# Redesigning a Helical Minibinder, One Round of Mutations at a Time

## The starting design and how it sits

The target is the pyridoxal phosphate homeostasis protein from Planctomycetota, a member of a family that helps keep cellular vitamin B6 in balance. The binding effects described here, like the structures, are computed predictions, not laboratory measurements.

Target sequence: MFSSNAQSLTIRSNLDHVVQRKDAACRQAGRNPNEVRLVGVTKYVDELLARILCTAGCFDLAESRPQRIWKMAESLADFSALQWHLIGHLQRNKVRRTLESVSLIHTVDSQELIDSIEFESKRRNQTTHLLIEVNLSGDPARTGCMMSDTPRLVEFAQSKPHCCVKGLMGMAGISEDIGAARRDFSRLRVERDRIAGTNTAQLPELSMGMTADFEDAILEGATIVRIGSALWQGVLKQGSHD

The binder is a 75-residue helical minibinder.

Starting binder sequence: ISELYDSAKSYDDFLIALEDEDPELAERVSEEVFEAAQEHGIIDEDGYPTSAEAKERKEAFKQEALAEIRRRRGW

Predicted structure:
């Protein structure tokens, strides 16, 4: 058996390093480190590795598939502080069960999904927190609503009594241009500010930045960063990727 | 199940109705369709379309896959 003590030390070291990078980026941006939440992406790992990350003190966890949240939430139910983030596609038929465990849905990009979330949230007498996903790449194969549709989709979600729109989510497009990720992050922040007007507290969250670009995202105003491969470096089998 | 299939307006509506009747079966059907879509290059491992063409075809593919499941299971 590969030693669980060795995995625990490696994951703790990786987490400490990522936190140091996050805090340094916050200081460079003139921001308080507590303005940025680190969300640990667990889609590459089993429950045992996810448990090690929780034990190391990361309680914001993300999955790209709803049924992995369902499984992980059961397995890790002893961690009452866990906050589950869905960062992948949510099929309308999976909304009901997902609402049992999810704390924040990052990937809302249609009125039909908003309607399903509202319906199931009303049934549960609960408010569901969500982010509107914006397609920053311009590639129609990529997810997220078009930037031009974002104000309308936010307004639609805000009209729903059991939906709480916390902000926007986006991913930088694929580009060899060094500054392209920062420009994409800046565009998302500017759009959030435009929709919120003078009340930025209306839409407080910007979920943007991953392993390769989260420092740049912080410099552009990110409040949630989604870290996968950096947390699992040296723990996963060779060939595993983000 | 046959009545739910015949009355549903869409793949999503069928699975939502099936979840009310048999949530374990609804999950299995949803996963079979997901796996078929991945095998046929419609979606990646995370459920995202692999291309603009795949995105346009995704709903029709799900309905076709469901129809095959229906035939195999005898609904």
């Amino acid at each position: 058996m590969f030693s669980s003590n060795a995995q625990s030390l490696t994951i703790r070291s990786n987490l400490d390093h990522v936190v140091q990078r996050k805090d340094a980026a916050c200081r460079q941006a003139g921001r308080n480190p507590n303005e940025v939440r680190l969300v640990g992406v667990t889609k590459y790992v089993d429950e045992l590795l996810a448990r090690i990350l929780c034990t190391a003190g990361c309680f914001d966890l993300a999955e790209s598939r709803p049924q992995r949240i369902w499984k992980m939430a059961e397995s890790l139910a002893d961690f009452s502080a866990l906050q589950w983030h869905l960062i992948g596609h949510l099929q309308r038929n999976k909304v009901r069960r997902t609402l049992e465990s999810v704390s924040l849905i990052h990937t809302v990009d249609s009125q039909e999904l908003i309607d399903s979330i509202e319906f199931e949230s009303k049934r549960r007498n609960q408010t569901t927190h969500l982010l509107i996903e914006v397609n920053l790449s311009g590639d129609p194969a990529r997810t997220g609503c078009m930037m031009s549709d974002t104000p309308r989709l936010v307004e639609f979600a805000q009209s729903k009594p059991h939906c709480c729109v916390k902000g926007l989510m986006g991913m930088a497009g694929i580009s060899e241009d060094i500054g392209a990720a920062r420009r994409d992050f800046s565009r998302l922040r500017v759009e959030r500010d435009r929709i919120a007007g003078t009340n930025t507290a209306q839409l407080p969250e910007l979920s943007m930045g991953m392993t390769a670009d989260f420092e740049d995202a912080i410099l552009e105003g990110a409040t949630i960063v989604r870290i996968g491969s950096a947390l699992w470096q040296g723990v996963l089998k060779q060939g595993s990727h983000d | 199940i046959s009545e739910l299939y015949d009355s549903a307006k869409s793949y999503d509506d069928f699975l939502i109705a099936l979840e009310d009747e048999d949530p374990e079966l609804a999950e299995r059907v949803s996963e079979e369709v997901f796996e078929a879509a991945q095998e046929h290059g419609i979606i990646d491992e995370d459920g995202y379309p692999t291309s603009a063409e795949a995105k346009e075809r995704k709903e029709a593919f799900k309905q076709e896959a469901l129809a095959e499941i229906r035939r195999r299971r005898g609904w």

The binder faces a strongly basic part of the target, where Lys43, Arg65, Arg92, Lys94, Arg96 and Arg97 lie close together. Three of its acidic residues answer that charge: Asp20 on helix 2 pairs with the target's Arg96, Glu31 on helix 3 with Arg65 and Lys94, and Asp46 in the following loop with Lys43. Between them, Leu15 and Ile16 pack on Asn93, and Phe34 packs on Arg65. Farther along, Tyr48 lies against Gly88 and Thr143, while Lys55 on helix 4 hydrogen-bonds to the backbone of Pro140.

Each design below is compared with the best design so far, and its mutations are kept only if it is predicted to bind better.

## F34R/P49A

Entry for F34R/P49A: relative to the best design so far, predicted binding deteriorates sharply. The starting design stays in place. Phe34, on helix 3, had packed on the target's Arg65; Pro49, in the loop, made only slight contact with Ala141. Neither replacement is placed reliably by the model. A likely reason is charge: Arg34 would bring a positive side chain to a target surface that is already positive.

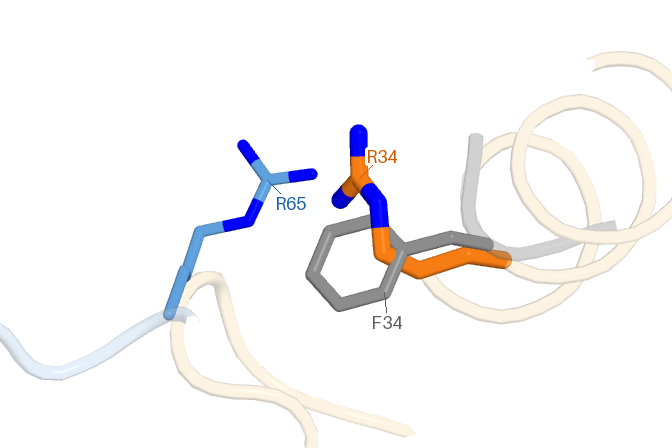
Close-up of F34R, with the old side chain in gray, the new one in orange and the target's Arg65 in blue. These views use one predicted model apiece and draw its polar contacts as dashes; the text goes by what most predictions agree on, which may be fewer bonds.

## E31T/E45F/K58A

If E31T/E45F/K58A is applied to the binder, binding is predicted to go down, so none of the three is kept. Glu31 had the most to lose, with salt bridges to the target's Arg65 and Lys94 and a hydrogen bond to Gln67. Glu45 and Lys58 only grazed Arg65 and His89. The new side chains have no dependable pose, but threonine carries no charge, which probably costs the binder its pairing with those two basic residues.

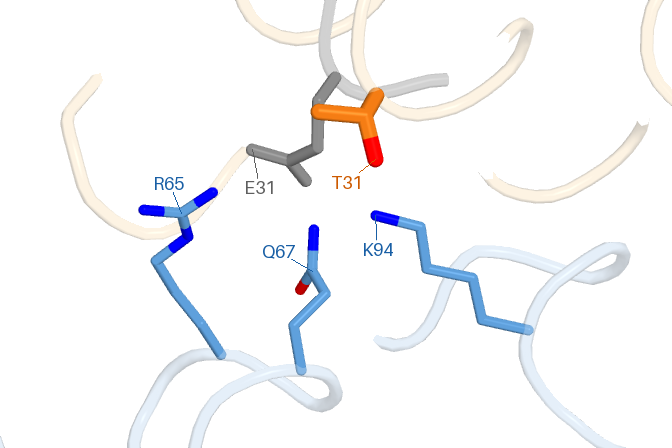
Close-up of E31T beside the target's Arg65, Gln67 and Lys94.

## I1V/E19D

It is I1V/E19D that is being evaluated, and the resulting binder is predicted to be looser on the target than the best design so far. Both mutations are dropped. Ile1, at the chain's start, had no steady contact, and Glu19 on helix 2 only brushed the target's Asn93 and Arg96. Aspartate keeps the negative charge on a shorter side chain. With so little contact before and no trustworthy pose after, the contacts do not explain the result.

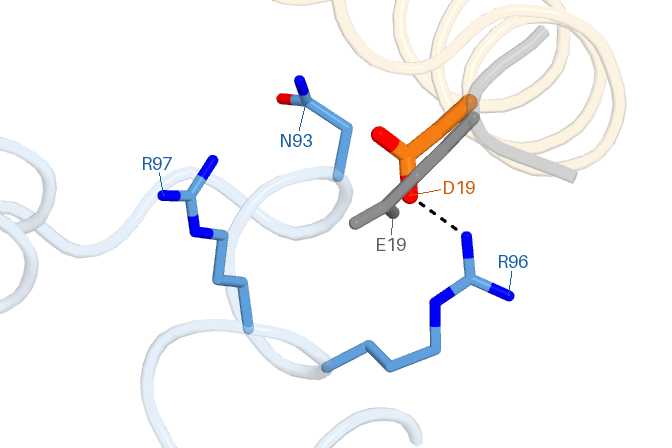
Close-up of E19D near the target's Asn93, Arg96 and Arg97.

## E19L/K62F

Checked in silico, E19L/K62F looks like a binder upgrade, and both mutations are carried forward. Leu19 now packs on the target's Arg96, where glutamate had made only light contact. Phe62, on helix 4, lightly touches Gln91, where lysine had reached nothing steadily. Elsewhere, Asp12 and Ser30 gain hydrogen bonds to Asn93, while Glu31 loses its salt bridge with Lys94. Added nonpolar packing by Leu19 may help, though the two mutations were not separated.

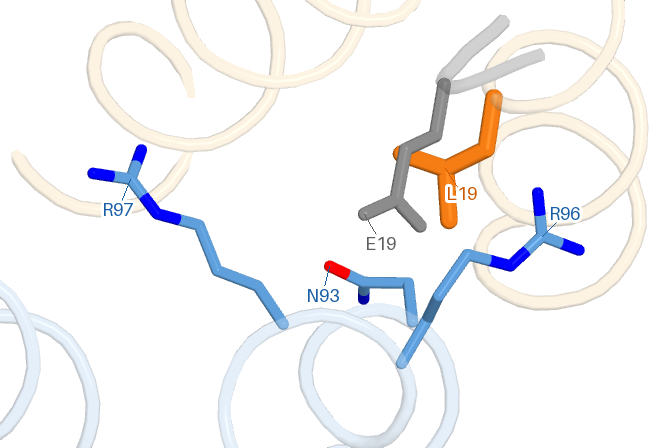
Close-up of E19L with the target's Asn93, Arg96 and Arg97.

## S10H/D13L/L19M

Following S10H/D13L/L19M, the complex with the target is predicted to be much less stable, and the best design so far is unchanged. On helix 2, Asp13 had formed a salt bridge with the target's Arg92 and Leu19 had packed on Arg96; Ser10, just before the helix, barely reached Arg92. None of the replacements is confidently placed. Leucine at position 13 cannot pair with Arg92, which may account for part of the loss.

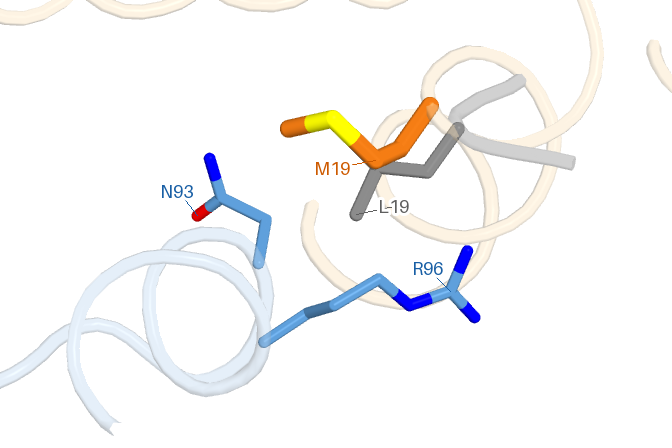
Close-up of L19M beside the target's Asn93 and Arg96.

## E31Y/D46F

E31Y/D46F is predicted to render the binder less potent at binding the target, and neither mutation is kept. Tyr31 makes no steady contact, whereas Glu31 had a salt bridge with the target's Arg65 and a hydrogen bond to Gln67. Phe46 packs on Lys43, Tyr44, Ser64 and Arg65, more residues than Asp46 had packed on, but it gives up the salt bridge with Lys43. The broader packing apparently does not repay the loss of two acidic groups.

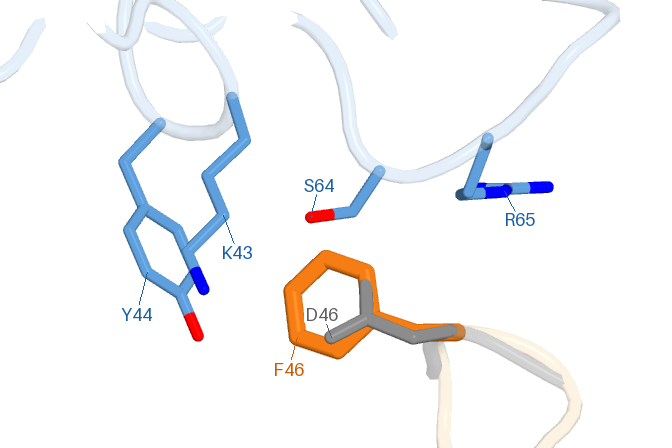
Close-up of D46F among the target's Lys43, Tyr44, Ser64 and Arg65.

## Y11K/K55D

Entry for Y11K/K55D: relative to the best design so far, predicted binding deteriorates by a large margin. Both mutations are set aside. Lys55 had hydrogen-bonded to the backbone of the target's Pro140; Asp55 makes no steady contact. Lys11, on helix 2, still just touches Gln91 but no longer Asn93. Glu31 regains its salt bridge with Lys94, yet hydrogen bonds from Asp12, Ser30 and Lys58 disappear. The loss of several polar contacts together probably outweighs that gain.

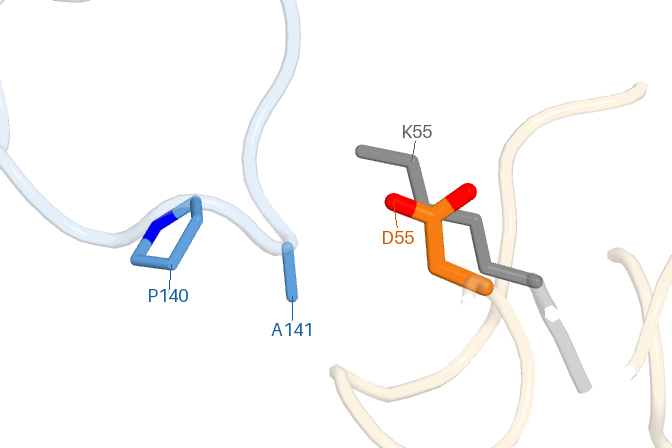
Close-up of K55D near the target's Pro140 and Ala141.

## D12R/K55V

If D12R/K55V is applied to the binder, binding is predicted to go down steeply, so the best design so far stands. Asp12 had packed on the target's Arg92 and hydrogen-bonded to Asn93, while Lys55 had held the backbone of Pro140. The model gives neither new side chain a reliable position. Arginine at position 12 would set positive charge against Arg92, and valine has no polar group in its side chain to replace the lysine's hydrogen bond.

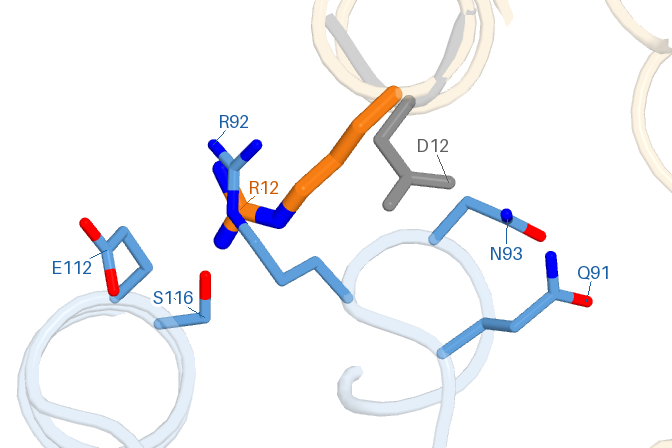
Close-up of D12R, laid onto the earlier design's pose, with the target's Gln91, Arg92, Asn93, Glu112 and Ser116.

## Y5F/E31R

It is Y5F/E31R that is being evaluated, and the resulting binder is predicted to be a far looser binder of the target than the best design so far. It is not adopted. Tyr5, on helix 1, had no steady contact to lose. Glu31 had its salt bridge with the target's Arg65 and its hydrogen bond to Gln67. Arg31 has no dependable pose, but it reverses the charge beside a basic surface, so repulsion is the likeliest cause.

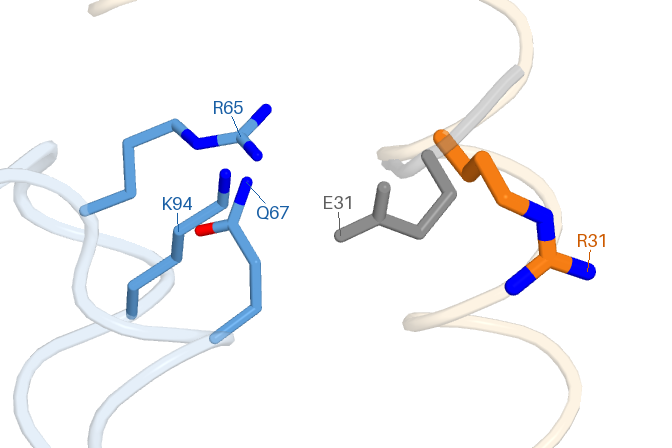
Close-up of E31R beside the target's Arg65, Gln67 and Lys94.

## Y11R/F34L/D46E

Checked in silico, Y11R/F34L/D46E looks like a severe binder downgrade, and all three mutations are discarded. Leu34 only grazes the target's Gln91 and Lys94, whereas Phe34 had packed on Arg65. Glu46 keeps the charge of aspartate but loses the salt bridge with Lys43, and Arg11 still makes only slight contact. Asp12 and Glu31 gain salt bridges with Arg92 and Lys94, without rescuing the design. Losing the aromatic ring at position 34 may contribute.

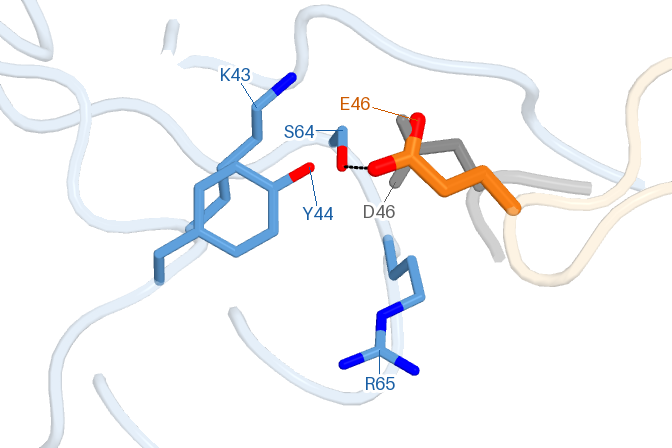
Close-up of D46E among the target's Lys43, Tyr44, Ser64 and Arg65.

## D46Y/K55I

Following D46Y/K55I, the complex with the target is predicted to be less stable, and the best design so far does not change. Tyr46 packs on the target's Lys43 and Ser64, but the salt bridge from Asp46 to Lys43 is gone. Ile55 merely touches Pro140 and Ala141, without lysine's hydrogen bond to the Pro140 backbone. Both replacements stay near the target yet lack the charged group that had made the polar contact, a plausible reason for the decline.

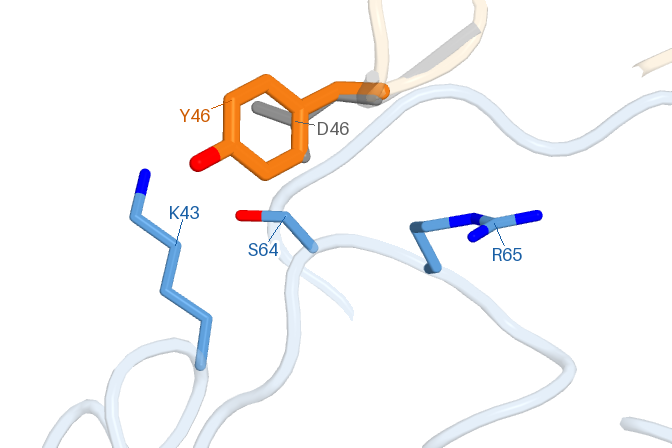
Close-up of D46Y with the target's Lys43, Ser64 and Arg65.

## D13R/E27G

D13R/E27G is predicted to render the binder much less potent at binding the target, and neither mutation is retained. Asp13 had paired with the target's Arg92, and Glu27, on helix 3, had both packed on Arg97 and formed a salt bridge with it. Neither new residue has a confident pose. Arginine would repel Arg92, and glycine has no side chain with which to meet Arg97, so lost charge pairing is a reasonable inference.

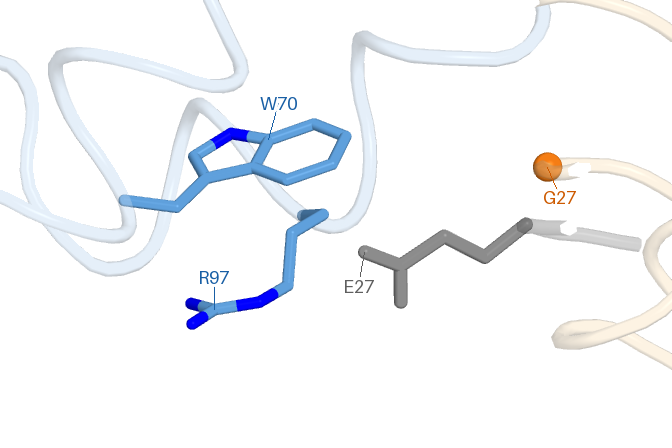
Close-up of E27G near the target's Trp70 and Arg97.

## Y11S/Y48F

Entry for Y11S/Y48F: relative to the best design so far, predicted binding improves, and both mutations are carried forward. Phe48 keeps the packing of Tyr48 on the target's Gly88, His89 and Thr143, but gives up its hydrogen bond to the His89 backbone. Ser11 loses tyrosine's slight contacts with Gln91 and Asn93. Meanwhile, Asp12 gains a hydrogen bond to the Asn93 backbone and Glu31 a salt bridge with Lys94. These gains may offset the losses; which mutation matters is unresolved.

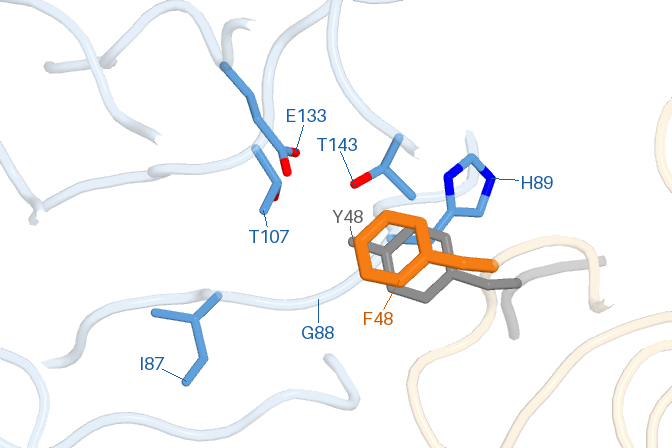
Close-up of Y48F with the target's Ile87, Gly88, His89, Thr107, Glu133 and Thr143.

## F34Y/F48P/A52H

If F34Y/F48P/A52H is applied to the binder, binding is predicted to go down greatly, so none of these changes is kept. Phe34 had packed on the target's Gln91 and Phe48 on Gly88, His89 and Thr143, while Ala52, on helix 4, only touched Ala141. No replacement is placed with confidence. Proline lacks the aromatic ring that phenylalanine had laid against the target, which may explain some of the loss.

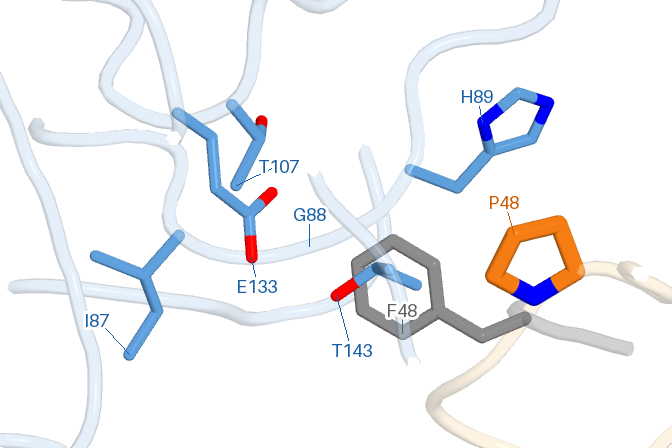
Close-up of F48P with the target's Ile87, Gly88, His89, Thr107, Glu133 and Thr143.

## Q38L/E56A/K58Y

It is Q38L/E56A/K58Y that is being evaluated, and the resulting binder is predicted to be a tighter binder of the target than the best design so far. All three mutations are carried forward. Tyr58 hydrogen-bonds to the target's His89 and Gln91, where Lys58 had reached only His89. Leu38 still just touches Arg65, and position 56 has no steady contact before or after. The extra polar contact from Tyr58 may help, but its share is not isolated.

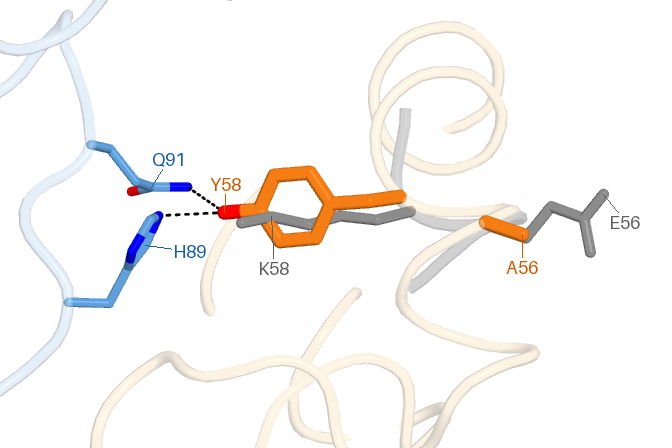
Close-up of K58Y and E56A near the target's His89 and Gln91.

## I16D/P23E/F48A

Checked in silico, I16D/P23E/F48A looks like a major binder downgrade, and the best design so far is retained. Asp16 gains a salt bridge with the target's Arg92 but loses the packing of Ile16 on Asn93. Ala48 barely meets Thr143, whereas Phe48 had packed on Gly88, His89, Thr107 and Thr143. Glu23 adds only a light touch on Arg96. Lost nonpolar bulk probably outweighs the added charge.

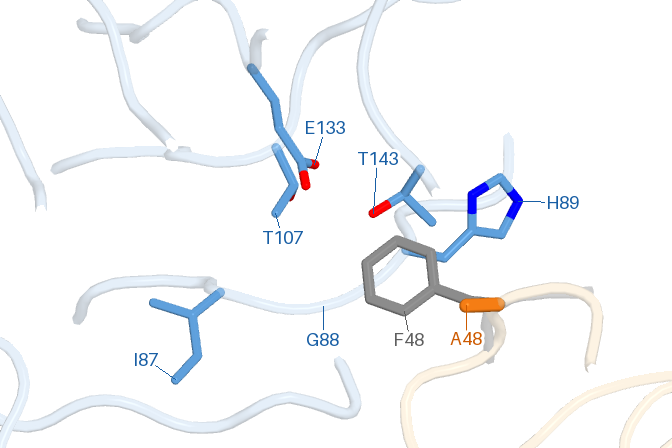
Close-up of F48A with the target's Ile87, Gly88, His89, Thr107, Glu133 and Thr143.

## F48S/Y58F

Following F48S/Y58F, the complex with the target is predicted to be less stable, and neither mutation is kept. Ser48 only skims the target's His89 and Thr143, giving up most of the packing of Phe48. Phe58 has no steady contact, whereas Tyr58 had hydrogen bonds to His89 and Gln91. A small side chain at 48 and a missing hydroxyl at 58 are both plausible causes.

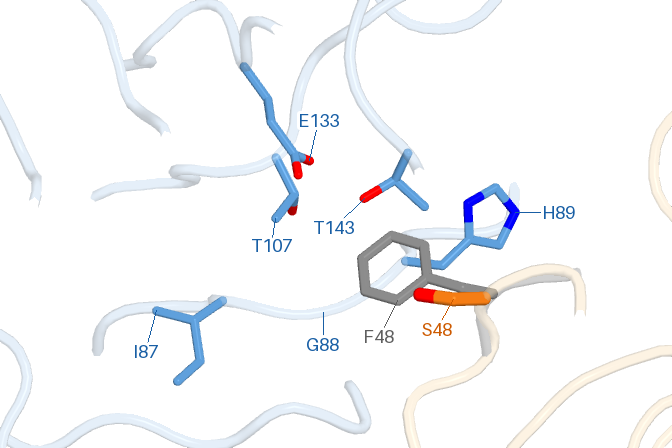
Close-up of F48S with the target's Ile87, Gly88, His89, Thr107, Glu133 and Thr143.

## The best design

The best design overall is the one that introduced Q38L/E56A/K58Y. It also carries E19L, K62F, Y11S and Y48F, and it is predicted to bind far better than the starting design.

Final binder sequence: ISELYDSAKSSDDFLIALLDEDPELAERVSEEVFEAALEHGIIDEDGFPTSAEAKARYEAFFQEALAEIRRRRGW

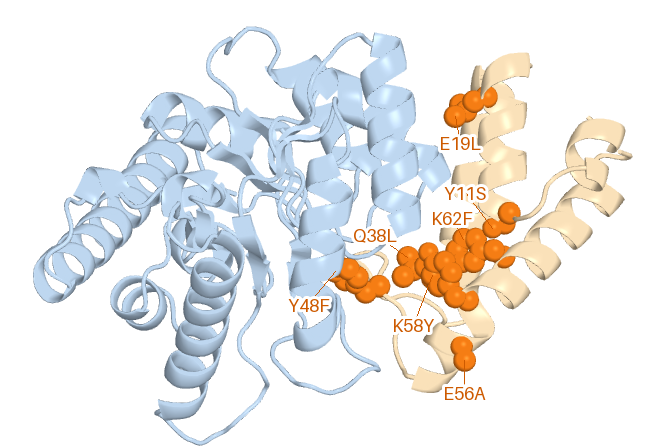
The whole final complex, with the target in pale blue, the binder in pale orange and the side chains that differ from the start as orange spheres.

## What this target wants from a binder

Above all, the predictions favor acidic side chains facing the target's basic surface. In the best design, Asp13 pairs with Arg92, Asp20 with Arg96, Glu27 with Arg97, Glu31 with Lys94 and Asp46 with Lys43. Every replacement tried at 13, 27, 31 and 46 came in a design predicted to be worse. At 46, even glutamate did, so charge alone may not be enough there.

Nonpolar and aromatic residues belong between these charges. Ile16 packs on Arg92 and Asn93, Leu19 on Arg96, Phe34 on Arg65, and Phe48 against Gly88, His89, Thr107 and Thr143. At 48, tyrosine and phenylalanine both pack well, while designs with proline, alanine or serine fare worse.

Polar reach matters on helix 4: Lys55 suits the Pro140 backbone, and Tyr58 suits His89 and Gln91. What to avoid is added positive charge on helices 2 and 3, and small side chains where an aromatic ring packs. Because the mutations were always tested in groups, these lessons about single positions remain inferences.